# Mutating an antibody Fv against SirA

The target is the response regulator SirA from Actinomycetota.

Target sequence: MKEIDARGLLCPLPIINLGKAMSQCESGDELLLHSDDPATQSDLNAWSRMTGNTVNPITATSFLIVKK

Starting Fv, numbered sequentially along each chain: VH: EVQLLESGGGLVQPGGSLRLSCAASGFTFSSYYMSWVRQAPGKGLEWVSSIARGRDATYYADSVKGRFTISRDNSKNTLYLQMNSLRAEDTAVYYCARGASSYPDDPDGIAVWGQGTTVTVSS VL: QAVLTQPASLSASPGASASLTCTLRSGFNVRYSAIYWYQQKPGSPPQYLLRYLFDSYKQQGSGVPSRFSGSKDASANAGILLISGLQSEDEADYYCMIYDSNDQVFGGGTKLTVL

The predicted pose of the binder on its target:
């Protein structure tokens, strides 16, 4: 499973890095995003609504992403 | 050795206030999300509040919103919980817990717990 | 309805295995939830046992014996803690936990009796 470590980065950089990684994925692919910026959950929720990809929180700072 | 030591518990009347403290040592406190979790006598675990590693983002269970305030002083390696408008149902052991960090290789989730401090709300 | 449901008690014999379940409410999918497990003995704080999301993404707590393991039952929408080779010191309360956004949600706990 691919992991994207964006801890230490400020939003929107974690979402930008996620979007870049997702462009190389196929439908149904799963990624783990690590991001400790407190705005991450809110930004991911907006990104999920816009892209159709799903976001599943694992911890306050780790998220399982499933590409639509 | 990672240690979390809670203090500030005690007996208080309904409507009263208490401030809990949690002294952290053995790790870079400012790099971790921190939480309070409570356990009423004979009951299960209940998450109360969490705070991001900065100080800007706080999260609360619905049962305590507007009454409890979580805070931290990274220069003193200390987590706080200000509890106002206390009710009998807030009677519990309150645990300080270390959460996720900004370090790539660090464990995630609540993995380190303090010993707890007891709060009793009784008239 | 509670988010996580655990049976209140479970008994098993020394040397046997115990399978503790943590059932997620409708609206949650156990496949995409990391299930955290904690052990608590009387008079002590909880201790982290393990986290299970997938076989490829799981973590054993420091010093936790390998006879403790996590899995999932997708048809029951449940996380599972398996304790094999039960010992008397395994008698304890066991809690599961998941994240729901920024909230940490605990199950009601299972009291395991070894007899």
């Amino acid at each position: 499973m691919k992991e994207i470590d964006a801890r230490g980065l400020l939003c929107p950089l974690p979402i930008i890095n996620l979007g870049k990684a997702m462009s190389q994925c196929e439908s149904g692919d799963e990624l783990l995003l690590h991001s400790d910026d407190p705005a991450t959950q809110s930004d991911l929720n907006a990104w999920s609504r816009m892209t159709g990809n799903t976001v599943n929180p694992i911890t306050a700072t780790s998220f399982l992403i499933v590409k639509k | 050795e990672v240690q979390l030591l809670e203090s500030g518990g005690g007996l208080v009347q309904p409507g009263g206030s208490l401030r809990l403290s949690c002294a952290a040592s053995g790790f870079t406190f400012s790099s971790y999300y921190m939480s309070w979790v409570r356990q009423a006598p004979g009951k299960g675990l209940e998450w109360v509040s969490s705070i991001a590693r900065g100080r800007d983002a706080t999260y609360y269970a619905d049962s305590v919103k507007g009454r409890f305030t979580i805070s931290r002083d990274n220069s003193k390696n200390t987590l706080y919980l200000q509890m106002n408008s206390l009710r009998a149902e807030d009677t519990a052991v309150y645990y300080c817990a270390r959460g996720a960090s900004s370090y790539p290789d660090d464990p995630d989730g609540i993995a380190v717990w303090g010993q707890g401090t007891t709060v009793t709300v009784s008239s | 309805q509670a988010v996580l449901t655990q049976p209140a008690s479970l008994s098993a014999s020394p040397g046997a295995s115990a399978s503790l379940t943590c059932t997620l409410r409708s609206g949650f999918n156990v496949r995409y939830s990391a299930i955290y497990w904690y052990q608590q003995k009387p008079g002590s704080p909880p201790q982290y046992l393990l986290r299970y999301l997938f076989d490829s993404y799981k973590q054993q707590g420091s010093g936790v014996p390998s006879r403790f393991s996590g899995s999932k039952d997708a048809s029951a929408n449940a996380g599972i803690l398996l304790i094999s080779g039960l010992q008397s010191e395994d008698e304890a309360d066991y809690y599961c936990m998941i994240y729901d956004s920024n909230d940490q949600v605990f199950g009601g706990g299972t009291k395991l009796t070894v007899l």

All structures and binding outcomes here are computed rather than measured.

## Heavy A100P

Heavy A100 lies in CDR-H3 of the starting design, which has no reliable pose. If only mutations that improve predicted binding are worth keeping, does A100P qualify?

It qualifies, and this design becomes the parent for further mutations. The proline rests against target T61, which may help seat the loop.

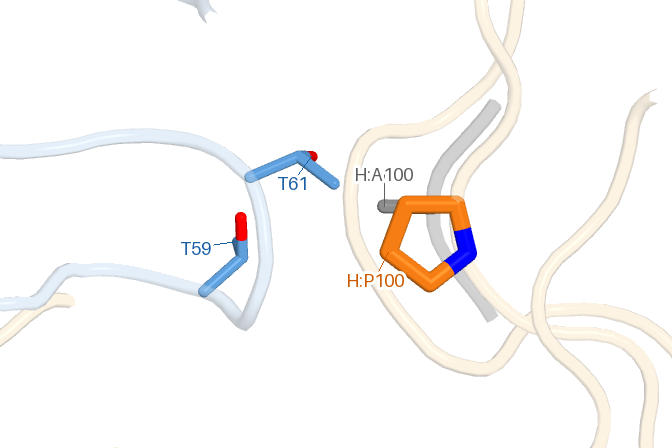
Heavy A100P near target T59 and T61, with the old side chain gray, the new one orange and target residues blue. The close-ups each come from a single predicted structure, whose polar contacts are dashed; the text goes by what most predictions agree on, which may be fewer bonds.

## Light A34W

Light A34, in CDR-L1, sits against target I58. Would you expect A34W to destabilise the complex?

Yes, the complex is likely much less stable, so the parent stays. No dependable pose remains, suggesting there is no room for tryptophan.

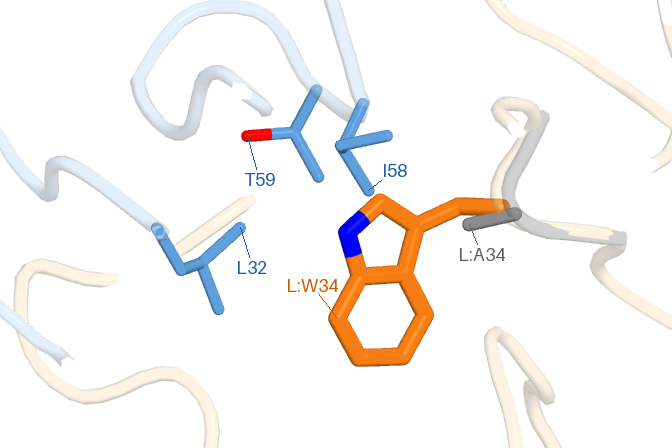
Light A34W laid onto the parent's pose, with target L32, I58 and T59.

## Heavy P100H

Heavy P100 contacts target T61. Could P100H boost binding?

No, binding likely stays level, and proline is kept. Histidine also meets target T61, so reaching that residue may matter more than proline's rigidity.

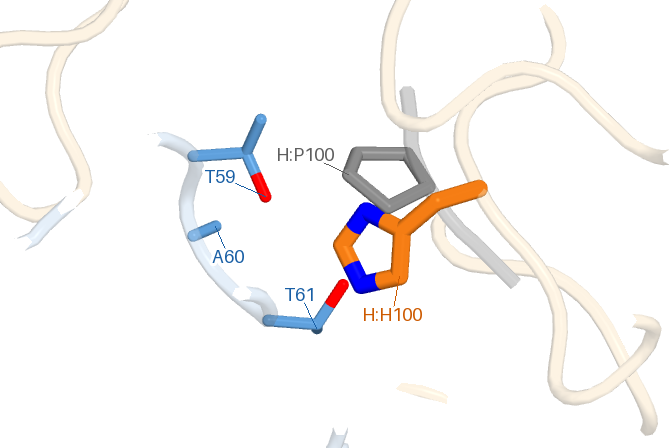
Heavy P100H with target T59, A60 and T61.

## Heavy S101Y

Heavy S101, in CDR-H3, grazes target R7 and D36. Is S101Y expected to enhance or reduce affinity?

It is expected to reduce it sharply, and is dropped. The Fv can no longer be placed reliably, perhaps because the ring crowds a spot that suits serine.

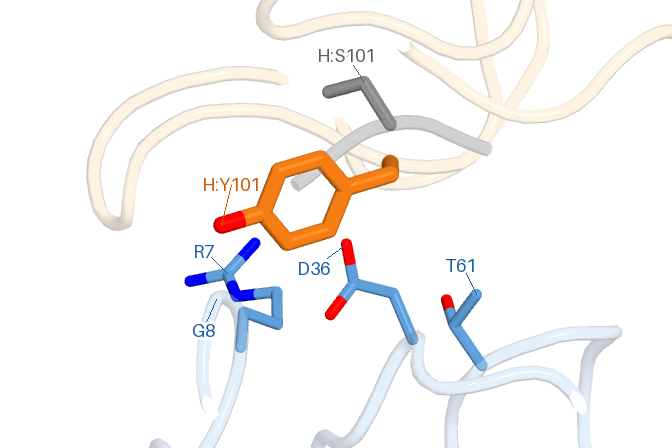
Heavy S101Y with target R7, G8, D36 and T61.

## Heavy P104E + light R31K

Heavy P104 (CDR-H3) brushes target D5 and R7, while light R31 (CDR-L1) forms a salt bridge with target E30. Are these two mutations likely to reinforce the interaction?

No, it is likely left as is, and the parent stands. Heavy E104 only skims target R7, and light K31 only skims target E30. Heavy Y103 loses its backbone hydrogen bond to target R7, and light Y57 leaves target E3 and H34. Possibly in compensation, light Y36 hydrogen-bonds to the backbone of target I58, and light S101 meets target Q41.

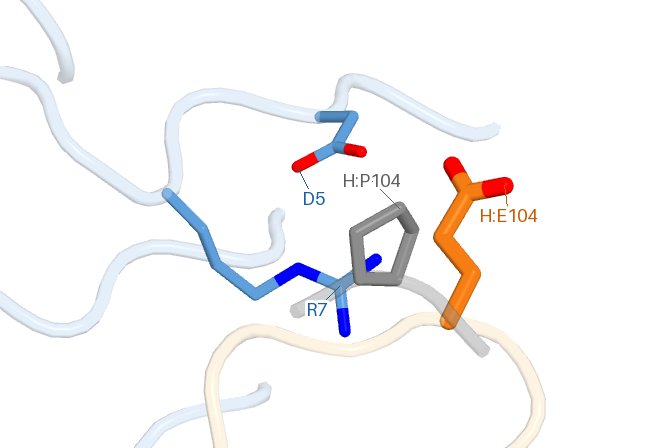
Heavy P104E with target D5 and R7.

## Light Y36L

Light Y36, in CDR-L1, leans on target T59. Does Y36L leave binding unchanged?

No, predicted binding goes up, making this the new parent. Leucine has no lasting target contact, so the contacts do not explain the gain.

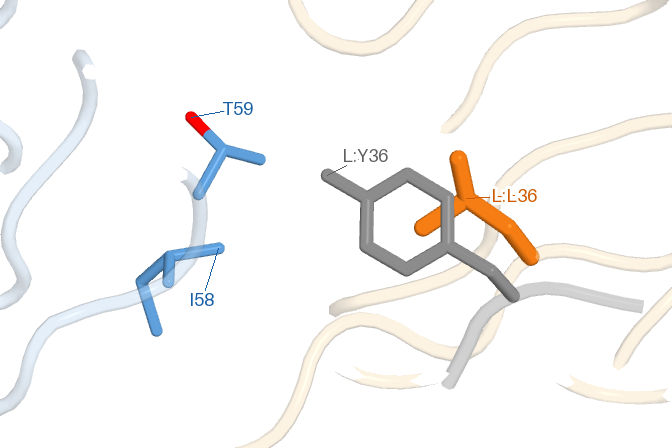
Light Y36L with target I58 and T59.

## Light Y99L

Light Y99, in CDR-L3, covers target I58 and T59. Does Y99L earn a place by improving binding?

It doesn't; predicted binding falls steeply. Leucine still touches both residues and adds target P57, while the heavy D108 backbone hydrogen-bonds to target T59. These contacts do not account for the loss, though the flat ring may fit better than a branched chain.

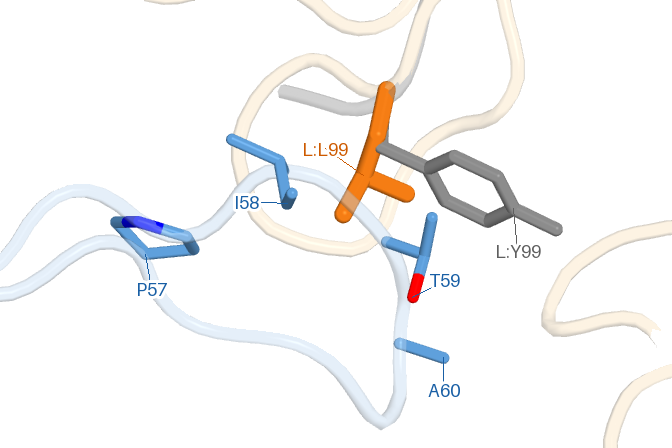
Light Y99L with target P57, I58, T59 and A60.

## Light F54R

Light F54, in CDR-L2, lies against target M1 and L64. Would F54R destabilise the complex?

No, stability likely stays the same, and phenylalanine remains. Arginine forms a salt bridge with target E30, and the heavy P104 backbone hydrogen-bonds to target R7. These polar gains may offset the lost hydrophobic packing.

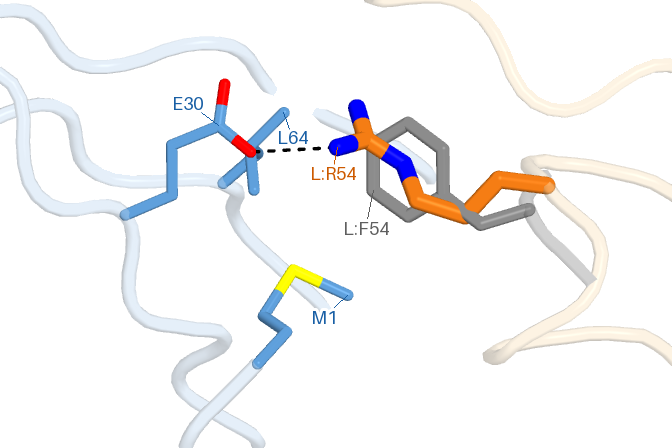
Light F54R with target M1, E30 and L64.

## Heavy R53Y

Heavy R53, in CDR-H2, presses against target D36 and forms a salt bridge with it. Could R53Y strengthen binding?

No, binding likely holds level, so arginine stays. Tyrosine keeps the packing and substitutes a hydrogen bond. Heavy R55 replaces heavy A52 against target P38, and heavy Y33 loses its hydrogen bond to the target D36 backbone. Light A34 and Y99 pick up target I58 and A60, respectively. The exchanges appear to balance.

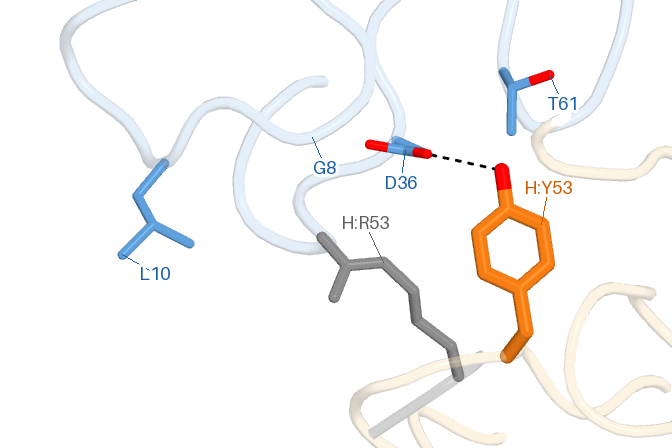
Heavy R53Y with target G8, L10, D36 and T61.

## Light Y57H

Light Y57, in CDR-L2, contacts target L32 and H34. Should Y57H enhance affinity or reduce it?

It is expected to do neither, and is not kept. Histidine retains only target L32. Heavy Y33 now rests on target D36, and light Y99 trades target I58 for A60. A smaller ring seems adequate here.

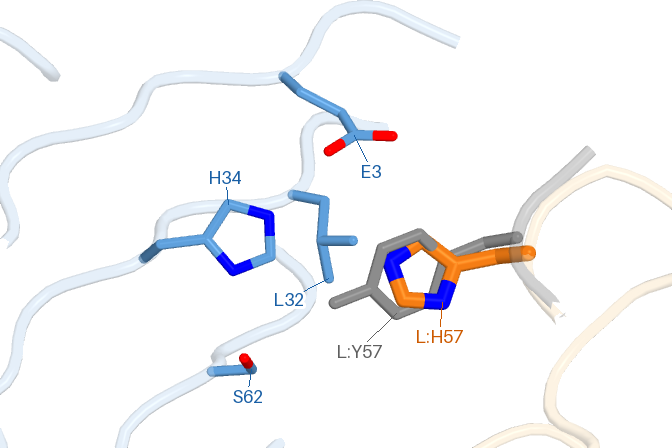
Light Y57H with target E3, L32, H34 and S62.

## Heavy D108L + light Y57L

Heavy D108 (CDR-H3) just reaches target T59, and light Y57 sits on target L32 and H34. Is leucine at both positions likely to reinforce the interaction?

No, it is likely badly undermined, and the parent stays. No trustworthy pose emerges. The lost charge, the lost ring or both could be responsible.

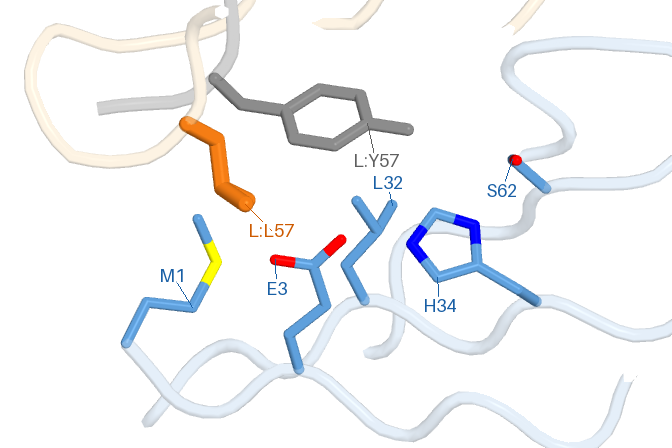
Light Y57L with target M1, E3, L32, H34 and S62.

## Light Y99I

Light Y99 lies over target I58 and T59. Does Y99I leave binding as it is?

No, predicted binding drops sharply, and tyrosine is retained. The design has no reliable pose. With leucine and isoleucine both faring poorly, hydrophobicity alone seems insufficient here.

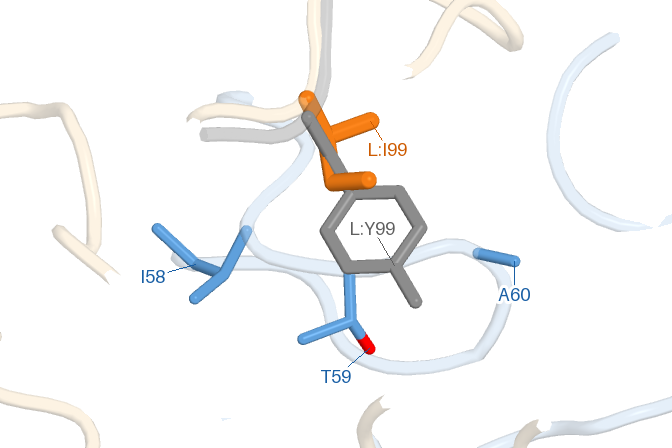
Light Y99I with target I58, T59 and A60.

## Heavy S101I + heavy D106Y

In CDR-H3, heavy S101 grazes target R7, while heavy D106 has no consistent target contact. With a budget only for improvements, does this pair qualify?

It doesn't; predicted binding is far weaker, and the pose becomes uncertain. Crowding at heavy 101 would agree with S101Y, but the effect of D106Y cannot be separated out.

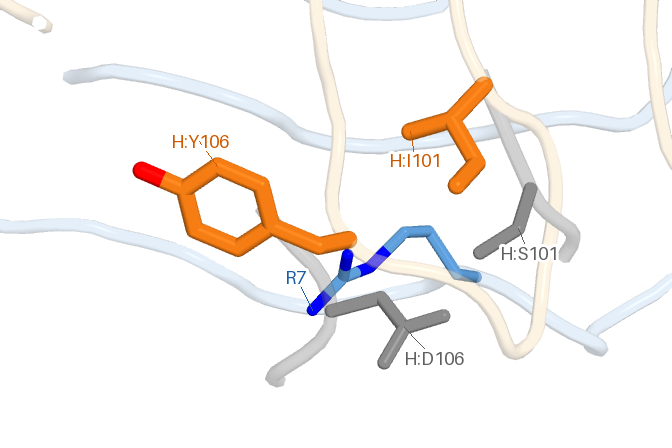
Heavy S101I + heavy D106Y with target R7.

## Light S101D

Light S101, in CDR-L3, brushes target P57. Would you expect S101D to destabilise the complex?

Yes, it likely does, so serine stays. Aspartate only skims target Q41 and P57. The heavy D108 backbone gains a hydrogen bond to target T59, and light A34 and Y99 gain target I58 and A60, respectively. Those additions leave the decline unexplained; partly burying an unpaired charge is one possibility.

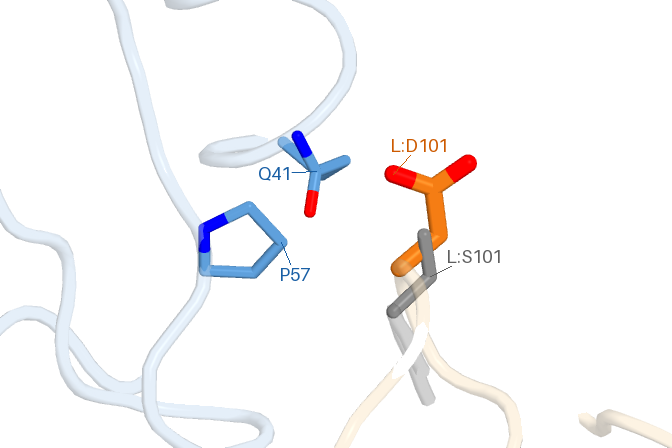
Light S101D with target Q41 and P57.

## Heavy G99E + light L36Y

Neither heavy G99 (CDR-H3) nor light L36 (CDR-L1) keeps steady contact with the target. Could adding glutamate and restoring tyrosine boost binding?

Yes, predicted binding rises greatly, and this design becomes the parent. The pose shifts, with heavy E99 grazing target A60 and light Y36 hydrogen-bonding to the target I58 backbone. Heavy S102 and Y103 gain hydrogen bonds to target S62 and T61, respectively, and heavy Y103 settles against target H34. Heavy Y33 loses its bond to the target D36 backbone, while heavy A52 and R53 stop packing against target P38 and D36.

This design differs from the earlier A100P parent only by G99E, so glutamate appears to help when light Y36 is present, perhaps by repositioning CDR-H3. Whether the tyrosine also helps is untested.

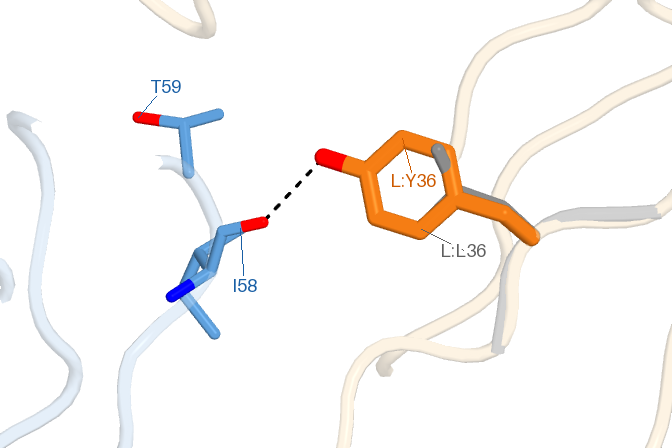
Light L36Y with target I58 and T59, the old binder laid onto the new pose.

## Heavy R53S

Heavy R53 still forms a salt bridge with target D36. Is R53S expected to raise or lower affinity?

Neither is expected, and the parent stands. Serine makes no lasting target contact, suggesting the bridge adds little, as is common for charge pairs exposed to water.

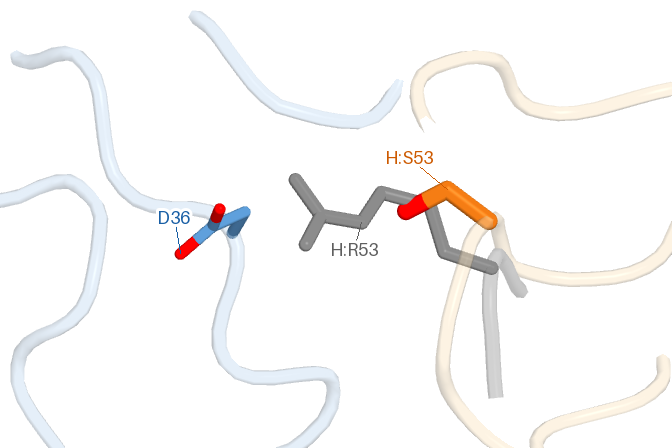
Heavy R53S with target D36.

## Light Y99F

Light Y99 now spans target P57, I58, T59 and A60. Is Y99F likely to reinforce the interaction?

No, it is likely left as is, and tyrosine stays. Phenylalanine keeps all but target A60, and light F54 gains target M1. Given the leucine and isoleucine results, the ring seems to matter more than the hydroxyl.

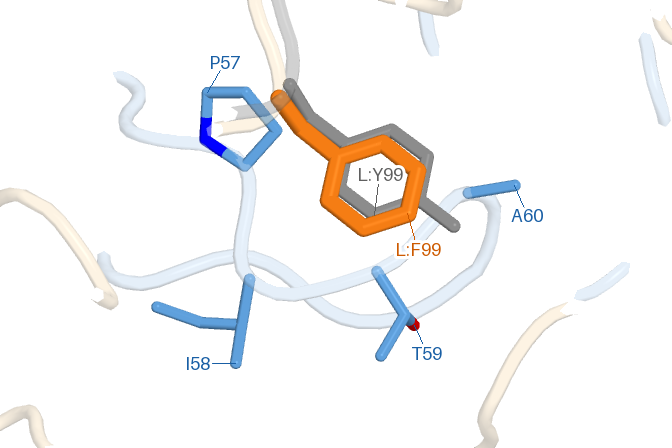
Light Y99F with target P57, I58, T59 and A60.

## Light A34E

Light A34 rests against target I58. Does A34E leave binding unchanged?

No, predicted binding falls steeply, and alanine is kept. No dependable pose is found. Like tryptophan, glutamate is probably too large, and it also puts a charge beside a hydrophobic residue.

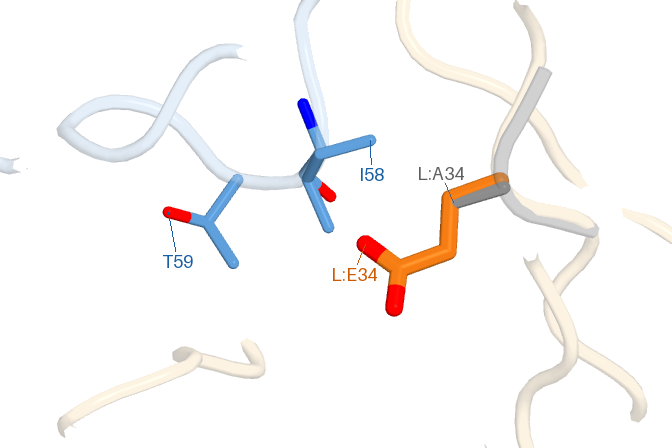
Light A34E laid onto the parent's pose, with target I58 and T59.

## What the predictions favor

The best design carries heavy A100P + heavy G99E and is predicted to bind far better than the start.

Its sequence: VH: EVQLLESGGGLVQPGGSLRLSCAASGFTFSSYYMSWVRQAPGKGLEWVSSIARGRDATYYADSVKGRFTISRDNSKNTLYLQMNSLRAEDTAVYYCAREPSSYPDDPDGIAVWGQGTTVTVSS VL: QAVLTQPASLSASPGASASLTCTLRSGFNVRYSAIYWYQQKPGSPPQYLLRYLFDSYKQQGSGVPSRFSGSKDASANAGILLISGLQSEDEADYYCMIYDSNDQVFGGGTKLTVL

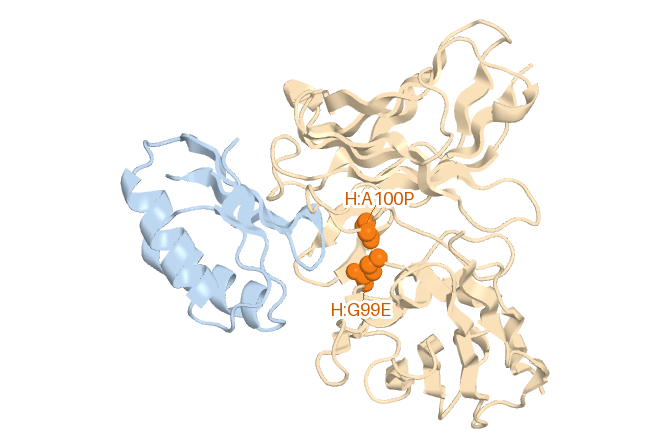
The final complex, with the target pale blue, the binder pale orange and side chains that differ from the start as orange spheres.

In the model, the light chain covers a largely hydrophobic surface. Light Y99 lies along target P57 to A60, light A34 and L53 meet target I58, and light Y36 hydrogen-bonds to that residue's backbone. Light Y32, F54 and Y57 together cover target M1, L32, L64 and V66. CDR-H3 adds polar contacts: heavy S102 and Y103 hydrogen-bond to target S62 and T61, and heavy D105 pairs with target R7.

The predictions favor an aromatic ring at light 99, a small side chain at light 34, proline or histidine at heavy 100, and glutamate at heavy 99 alongside light Y36. Heavy 53 and light 54 tolerate the replacements tried, and light 57 accepts histidine. They disfavor bulk at heavy 101, aspartate at light 101, large or acidic residues at light 34, branched aliphatic residues at light 99, and leucines at heavy 108 and light 57 together.